The target is the protein kinase domain of human cyclin-dependent kinase 16 (CDK16).

Target sequence: YIKLDKLGEGTYATVYKGKSKLTDNLVALKEIRLEHEEGAPCTAIREVSLLKDLKHANIVTLHDIIHTEKSLTLVFEYLDKDLKQYLDDCGNIINMHNVKLFLFQLLRGLAYCHRQKVLHRDLKPQNLLINERGELKLADFGLARAKSIPTKTYSNEVVTLWYRPPDILLGSTDYSTQIDMWGVGCIFYEMATGRPLFPGSTVEEQLHFIFRILGTPTEETWPGILSNEEFKTYNYPKYRAEALLSHAPRLDSDGADLLTKLLQFEGRNRISAEDAMKHPFF

The starting design, a 69-residue minibinder with two helices: LPMNLDEAREEFREFEAEIPANRETHRRIARRKGISDAETDRHFDEQVAEARRKFRELIRRLEREEREQ

Modelled complex:
């Protein structure tokens, strides 16, 4: 592979546009910086190697893994735009037909991976890649497990909390496939309105935005919440739920219903990707 | 694919036509949570105004691009 333009840099990795020497096809090279020269953890390498077996029309293909003493490079198929850039290019207004098409493709890719017991854990518009034919593909599937300790104290541009579920933000260790469904709801809202639903900069602010819109949880809406140590520490105002859908006037009753079923406090209460594909919104 | 000019105009027209039904849907959902129609309408109207601005900006851009062809 040949490195071309640098496409971006994140907390733990740098992404380059690249080209295969054999096929001349464009690739994305995700170069993960190893914090110690002792190499990547063996478990992280094994987990990433298993992701090579994920093959689906709506999943960005992992072609190859290149491991050196100082770096781990993941070779992905190349796509021109992410959903964030697509929204920006459209002036943050896309037709509802395309919202349905993109959402369905997102759900189809998720349903495939969830059947394989593989979670994304970091869904956001930047991880949804779109080609010229309007095909949507999920990038970086399963890679969150390969990360070192999450840095919630880092700068606001490195770790986005906007798509993180409230149960995870409060310390839940229940890593079920429904983790991803909260992010789907946030992305659905963002496609329908052109703006992020819960744009928090800290864990406290993120939960504040969530509770302001959905209402501060009670024992009835979230059993056990009053015993949660982080919840007690933050001492949130007792918000009543706002009309979530008054923030998305382009959604009809089917869209409103689907969005509500995605945006549940607890993962066990969220609609699955498979059931969401069967929703009357489609 | 991004909307062309005809598609953007049609989408805007459809949005405007759907406002009354979508407002009633939002009112109904909000009433179940004890929220007044007046509070719902205030938020709804703010978001309608924002959507209208975005539609108008898009349509003006596409009109300019079509003239440059």
């Amino acid at each position: 592979y040949i490195k071309l333009d640098k496409l971006g840099e994140g907390t733990y990795a740098t992404v380059y546009k690249g080209k295969s020497k054999l096929t001349d096809n464009l690739v994305a090279l995700k170069e993960i910086r190893l914090e110690h020269e002792e190499g990547a953890p063996c478990t992280a390498i094994r987990e990433v190697s298993l992701l090579k077996d994920l093959k689906h029309a709506n999943i960005v293909t992992l072609h190859d893994i290149i491991h050196t003493e100082k770096s781990l490079t993941l070779v992905f198929e190349y796509l021109d735009k992410d959903l964030k850039q697509y929204l920006d290019d459209c002036g943050n207004i896309i037709n509802m037909h395309n919202v349905k098409l993109f959402l369905f493709q997102l759900l189809r890719g998720l349903a495939y991976c969830h059947r394989q017991k593989v979670l994304h854990r970091d869904l956001k518009p930047q991880n949804l890649l779109i080609n010229e034919r309007g095909e949507l593909k999920l990038a970086d599937f399963g890679l969150a497990r390969a990360k070192s300790i999450p840095t919630k104290t880092y700068s606001n541009e490195v770790v986005t909390l906007w798509y993180r579920p409230p149960d995870i933000l409060l310390g839940s260790t229940d890593y079920s496939t429904q983790i991803d469904m909260w992010g789907v709801g946030c992305i659905f809202y963002e496609m329908a309105t052109g703006r992020p639903l819960f744009p928090g900069s800290t864990v406290e602010e993120q939960l504040h935005f969530i509770f302001r819109i959905l209402g501060t949880p009670t024992e009835e809406t979230w059993p056990g919440i009053l015993s949660n140590e982080e919840f007690k520490t933050y001492n949130y105002p007792k918000y009543r739920a706002e009309a979530l859908l008054s923030h998305a006037p382009r959604l009809d009753s089917d869209g409103a219903d689907l969005l509500t079923k995605l945006l549940q406090f607890e993962g066990r209460n969220r609609i699955s990707a498979e059931d969401a594909m069967k929703h009357p919104f489609f | 694919l991004p909307m062309n000019l005809d598609e953007a105009r049609e989408e805007f027209r459809e949005f405007e036509a759907e406002i009354p039904a979508n407002r009633e849907t939002h009112r109904r959902i909000a009433r179940r949570k004890g929220i007044s129609d007046a509070e719902t309408d205030r938020h709804f109207d703010e978001q309608v105004a924002e959507a209208r601005r975005k539609f108008r900006e898009l349509i003006r851009r596409l009109e300019r691009e079509e003239r440059e062809q």

The site spans several helices and loops of the kinase. On one side lies the stretch from Y86 to N98, including I93. On the other runs the segment from R240 to S253, including P249 and R250, with T193 and R195 nearby. All structures and binding effects described here come from computation, not from measurement.

Each variant is built on, and compared with, the best design so far, called the template. Mutations always refer to the binder.

## K54M

Binding-wise, the K54M variant is predicted to be improved. In the binder's second helix, K54 rests against target I93 and hydrogen-bonds to the backbone of T193. Methionine gives up that bond, keeps I93 and adds target N92, while binder H26 gains a hydrogen bond to the target's A248 backbone. An uncharged, flexible chain plausibly suits the greasy neighborhood of I93. K54M joins the template.

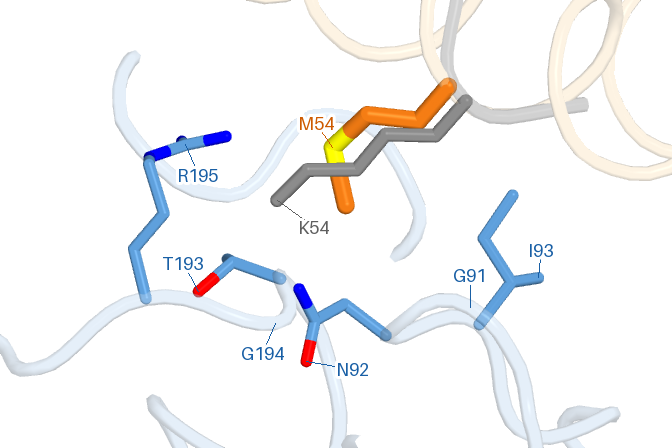
K54M near target N92, I93 and T193, with the old side chain in gray, the new one in orange and target residues in blue. Throughout, dashed lines are the polar contacts of just the one model drawn; the text counts only contacts that most of the models share.

## F55Q

Following F55Q, the complex is expected to be less stable. F55, also in the second helix, lies against both I93 and R250 of the target. Glutamine only grazes I93 and loses R250. Binder F12 picks up contact with I93, but the H26 bond to A248 disappears. A polar amide seems a poor substitute for the broad nonpolar ring.

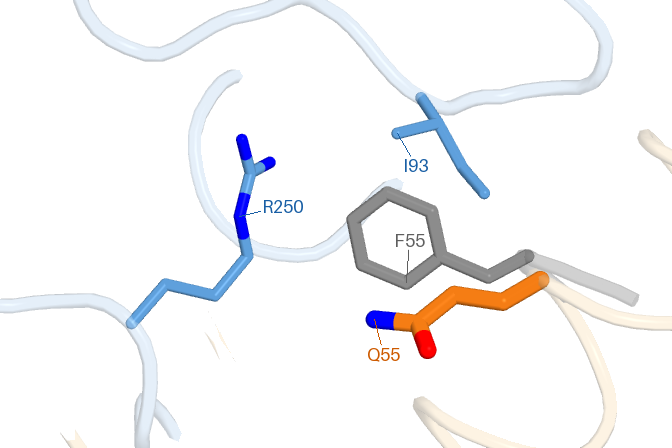
F55Q with target I93 and R250.

## F15Y

The F15Y variant is modelled as a much worse binder than the template. From the first helix, F15 touches target P249 and R250, whereas tyrosine retains only R250. The added hydroxyl may be hard to accommodate, shifting the ring off the proline, a natural partner for aromatic side chains.

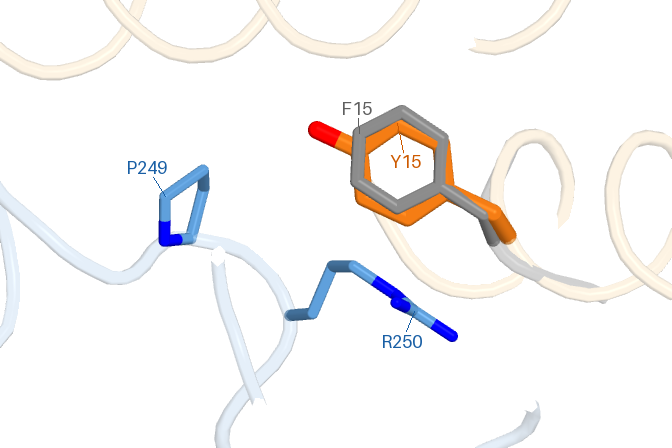
F15Y with target P249 and R250.

## F55Y

Versus the template, F55Y is probably a far weaker binder. Tyrosine keeps the contact with target I93 and trades phenylalanine's packing against R250 for a hydrogen bond to it. The contacts alone don't explain so large a drop, but they show that a new hydrogen bond is no guarantee of progress.

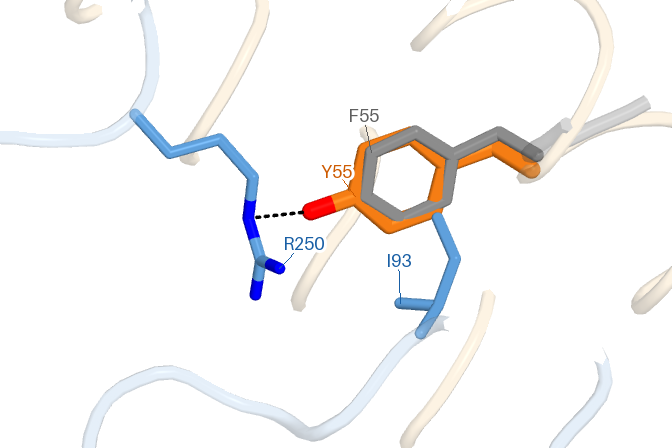
F55Y beside target I93 and R250.

## F55D

Incorporating F55D is predicted to reduce affinity sharply. Aspartate might look like a partner for target R250, but the variant cannot be placed reliably on the kinase. The likely problem is that a short, charged group replaces the ring that covered target I93.

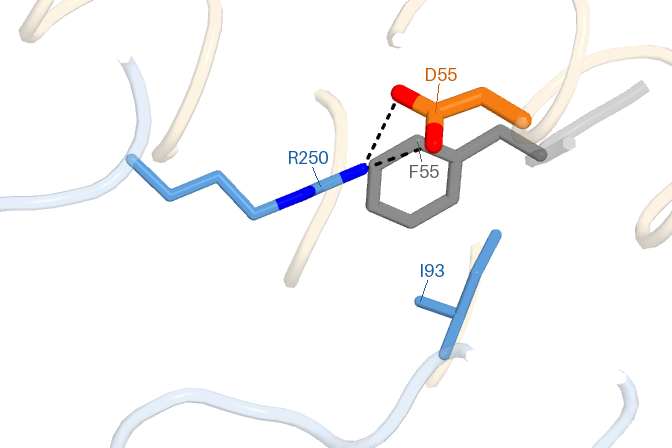
F55D and the target residues I93 and R250.

## F44L

Predicted binding is impaired in the F44L variant. In the template, F44 in the second helix meets target S246 and P249, while leucine reaches only P249. Binder V48 also loses P249, and H26 loses its bond to A248. The smaller side chain appears to loosen the fit around this segment.

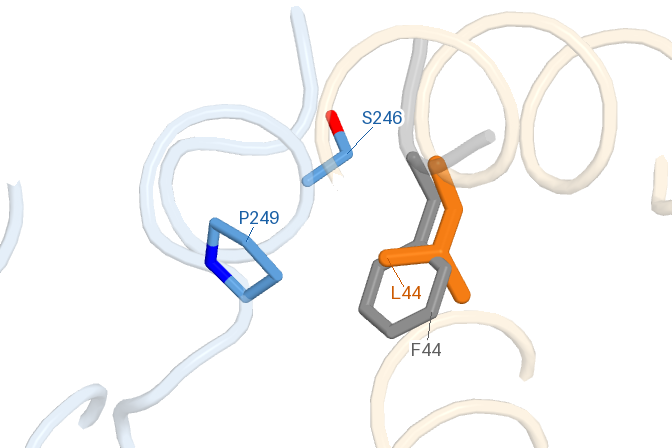
F44L with target S246 and P249.

## E11M

With E11M, the modelled complex is far less stable. E11, in the first helix, sits against target N95, hydrogen-bonds to the M96 backbone and forms a salt bridge with R250. Methionine has similar reach but cannot replace those polar interactions, which may be why no dependable binding arrangement emerges.

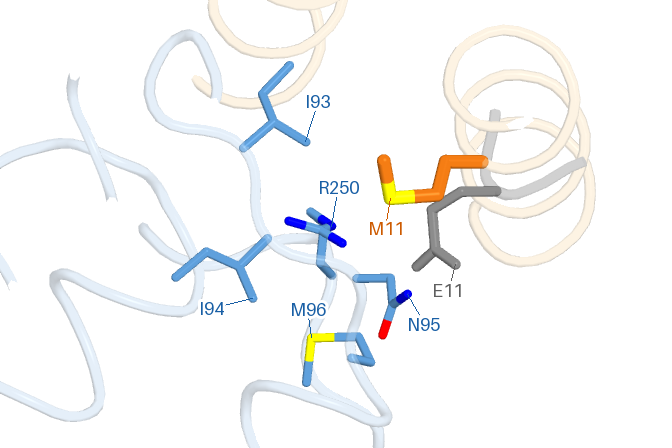
E11M with target N95, M96 and R250.

## E11L + L58P

The E11L + L58P variant is predicted to bind much worse than the template, and its position on the target is uncertain. Leucine removes the carboxylate that engages target M96 and R250. Proline replaces a side chain touching target I93 and is liable to disrupt the second helix. Either could hurt, and their effects can't be separated here.

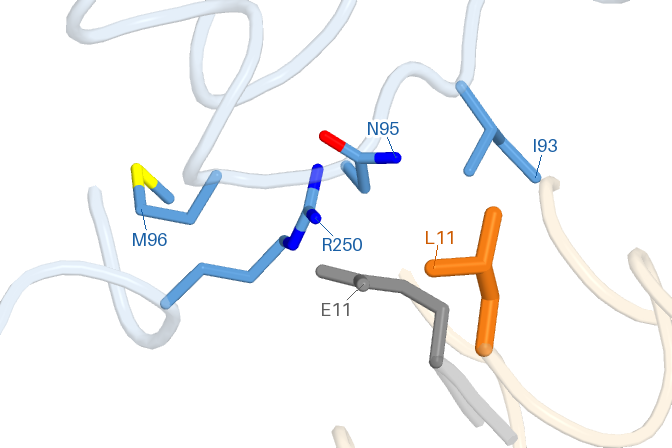
E11L with target I93, N95, M96 and R250.

## E11Y

Next to the template, E11Y is probably much the weaker binder. Again, the prediction settles on no convincing placement. Tyrosine can form hydrogen bonds, but it is bulky and neutral, so it presumably cannot reproduce glutamate's links to target M96 and R250.

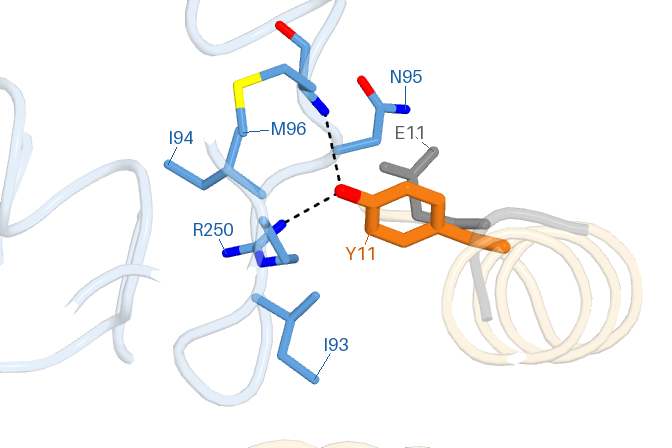
E11Y beside target N95, M96 and R250.

## F55L

F55L is expected to cut affinity steeply, and it leaves the binder without a trustworthy position on the target. Leucine is nonpolar, so greasiness alone seems insufficient between target I93 and R250. Taken together, the substitutions here suggest a need for phenylalanine's particular flat, unsubstituted ring.

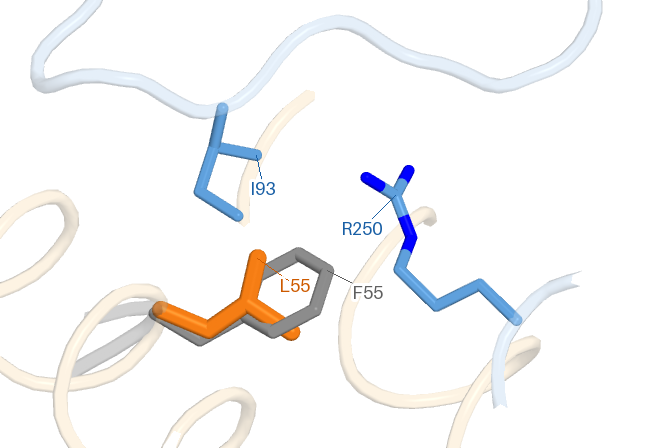
F55L alongside target I93 and R250.

## E11P + Q47L

Computed binding is severely impaired for E11P + Q47L, with no reliable docking arrangement. Proline removes E11's polar contacts and may distort the first helix. In the second helix, leucine replaces a glutamine that hydrogen-bonds to target R195 and touches S246, H247 and P249. Losing E11 could be enough to account for the result, so it says little about Q47L.

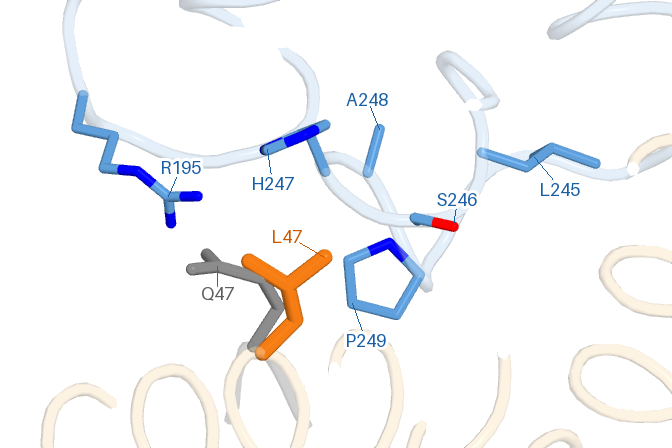
Q47L with target R195, S246, H247 and P249.

## A51M + E68A

Following A51M + E68A, the complex is predicted to be more stable. A51, in the second helix, has no consistent contact with the target, but methionine extends to target R250. Position 68, near the binder's C-terminus, makes no lasting contact before or after. Meanwhile, binder F55 loses R250 and H26 loses its bond to A248.

The new packing by M51 is a plausible explanation, though neither mutation is tested alone. Both enter the template.

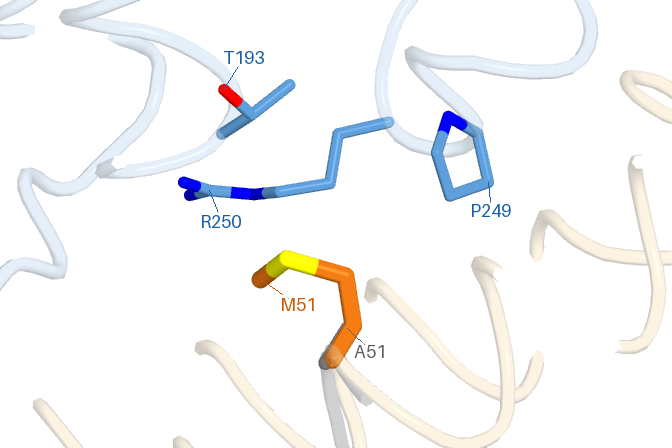
A51M with target T193, P249 and R250.

## F15I

The F15I variant is modelled as a worse binder than the updated template. Like tyrosine, isoleucine keeps target R250 but loses P249, which suggests that phenylalanine is valuable for spanning both. The contacts don't reveal why this setback is milder than the one with tyrosine.

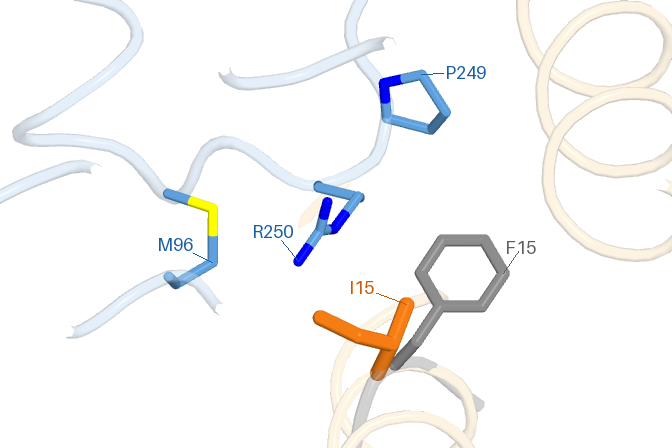
F15I with target M96, P249 and R250.

## E11H

Versus the template, E11H is probably far weaker at binding. Histidine touches and hydrogen-bonds to target N95, but the M96 bond and the R250 salt bridge are gone. Binder P2 and M3 also lose target C90 and N95, respectively, while binder E50 gains contact with R195. Even a polar replacement apparently cannot stand in for the carboxylate.

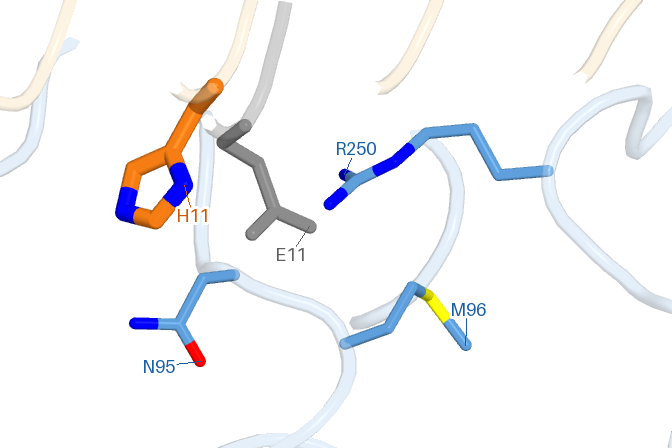
E11H with target N95, M96 and R250.

## Q47G

Incorporating Q47G is predicted to boost affinity. Glycine gives up the hydrogen bond to target R195 and only brushes H247 and P249, but its neighbors in the helix gain. Binder H43 now touches target H247, E46 hydrogen-bonds to that same residue, and M51 reaches P249. Glycine usually costs a helix some stability, yet removing the side chain may let this one settle more snugly against the kinase. Q47G is kept.

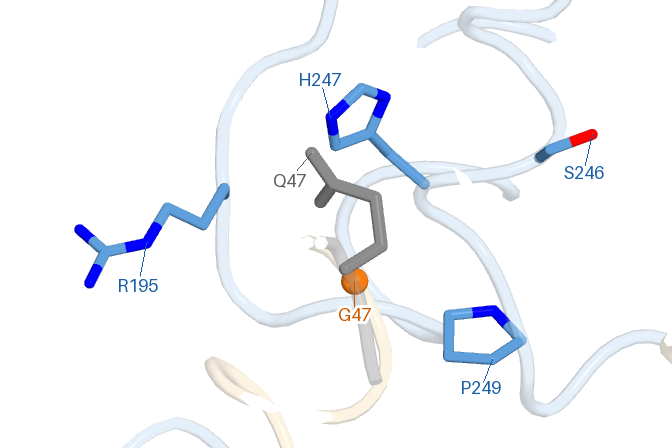
Q47G with target R195, S246, H247 and P249.

## What this target wants

The best design overall carries Q47G + A51M + K54M + E68A. It is predicted to bind far better than the starting design, and its interface is modelled with confidence.

Final sequence: LPMNLDEAREEFREFEAEIPANRETHRRIARRKGISDAETDRHFDEGVAEMRRMFRELIRRLEREERAQ

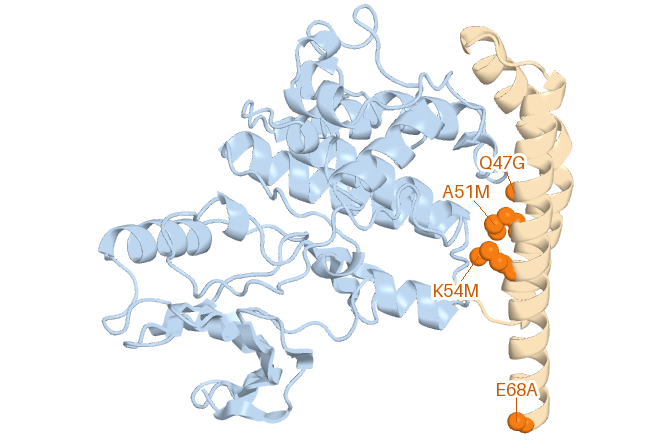
The whole final complex, with the target in pale blue, the binder in pale orange and the side chains that differ from the start as orange spheres.

The predictions favor a polar anchor backed by well-fitted nonpolar packing. The anchor is binder E11, whose carboxylate links target R250 and the M96 backbone. Every variant lacking it fares far worse.

For packing, they favor phenylalanine at three binder positions: F15 against target P249 and R250, F44 against S246 and P249, and F55 against I93. Methionine suits position 54, beside target N92 and I93. It also looks useful at 51, where it ends up touching target I93, T193, P249 and R250, although it arrived together with E68A. At 47, glycine is preferred to glutamine, and in the final model its neighbors supply the polar contacts: binder E46 bonds to target H247, and E50 forms a salt bridge with R195.

The predictions argue against removing the charge at 11, adding a hydroxyl to F15 or F55, exchanging any of the three rings for a smaller aliphatic side chain, and putting a polar or charged group at 55.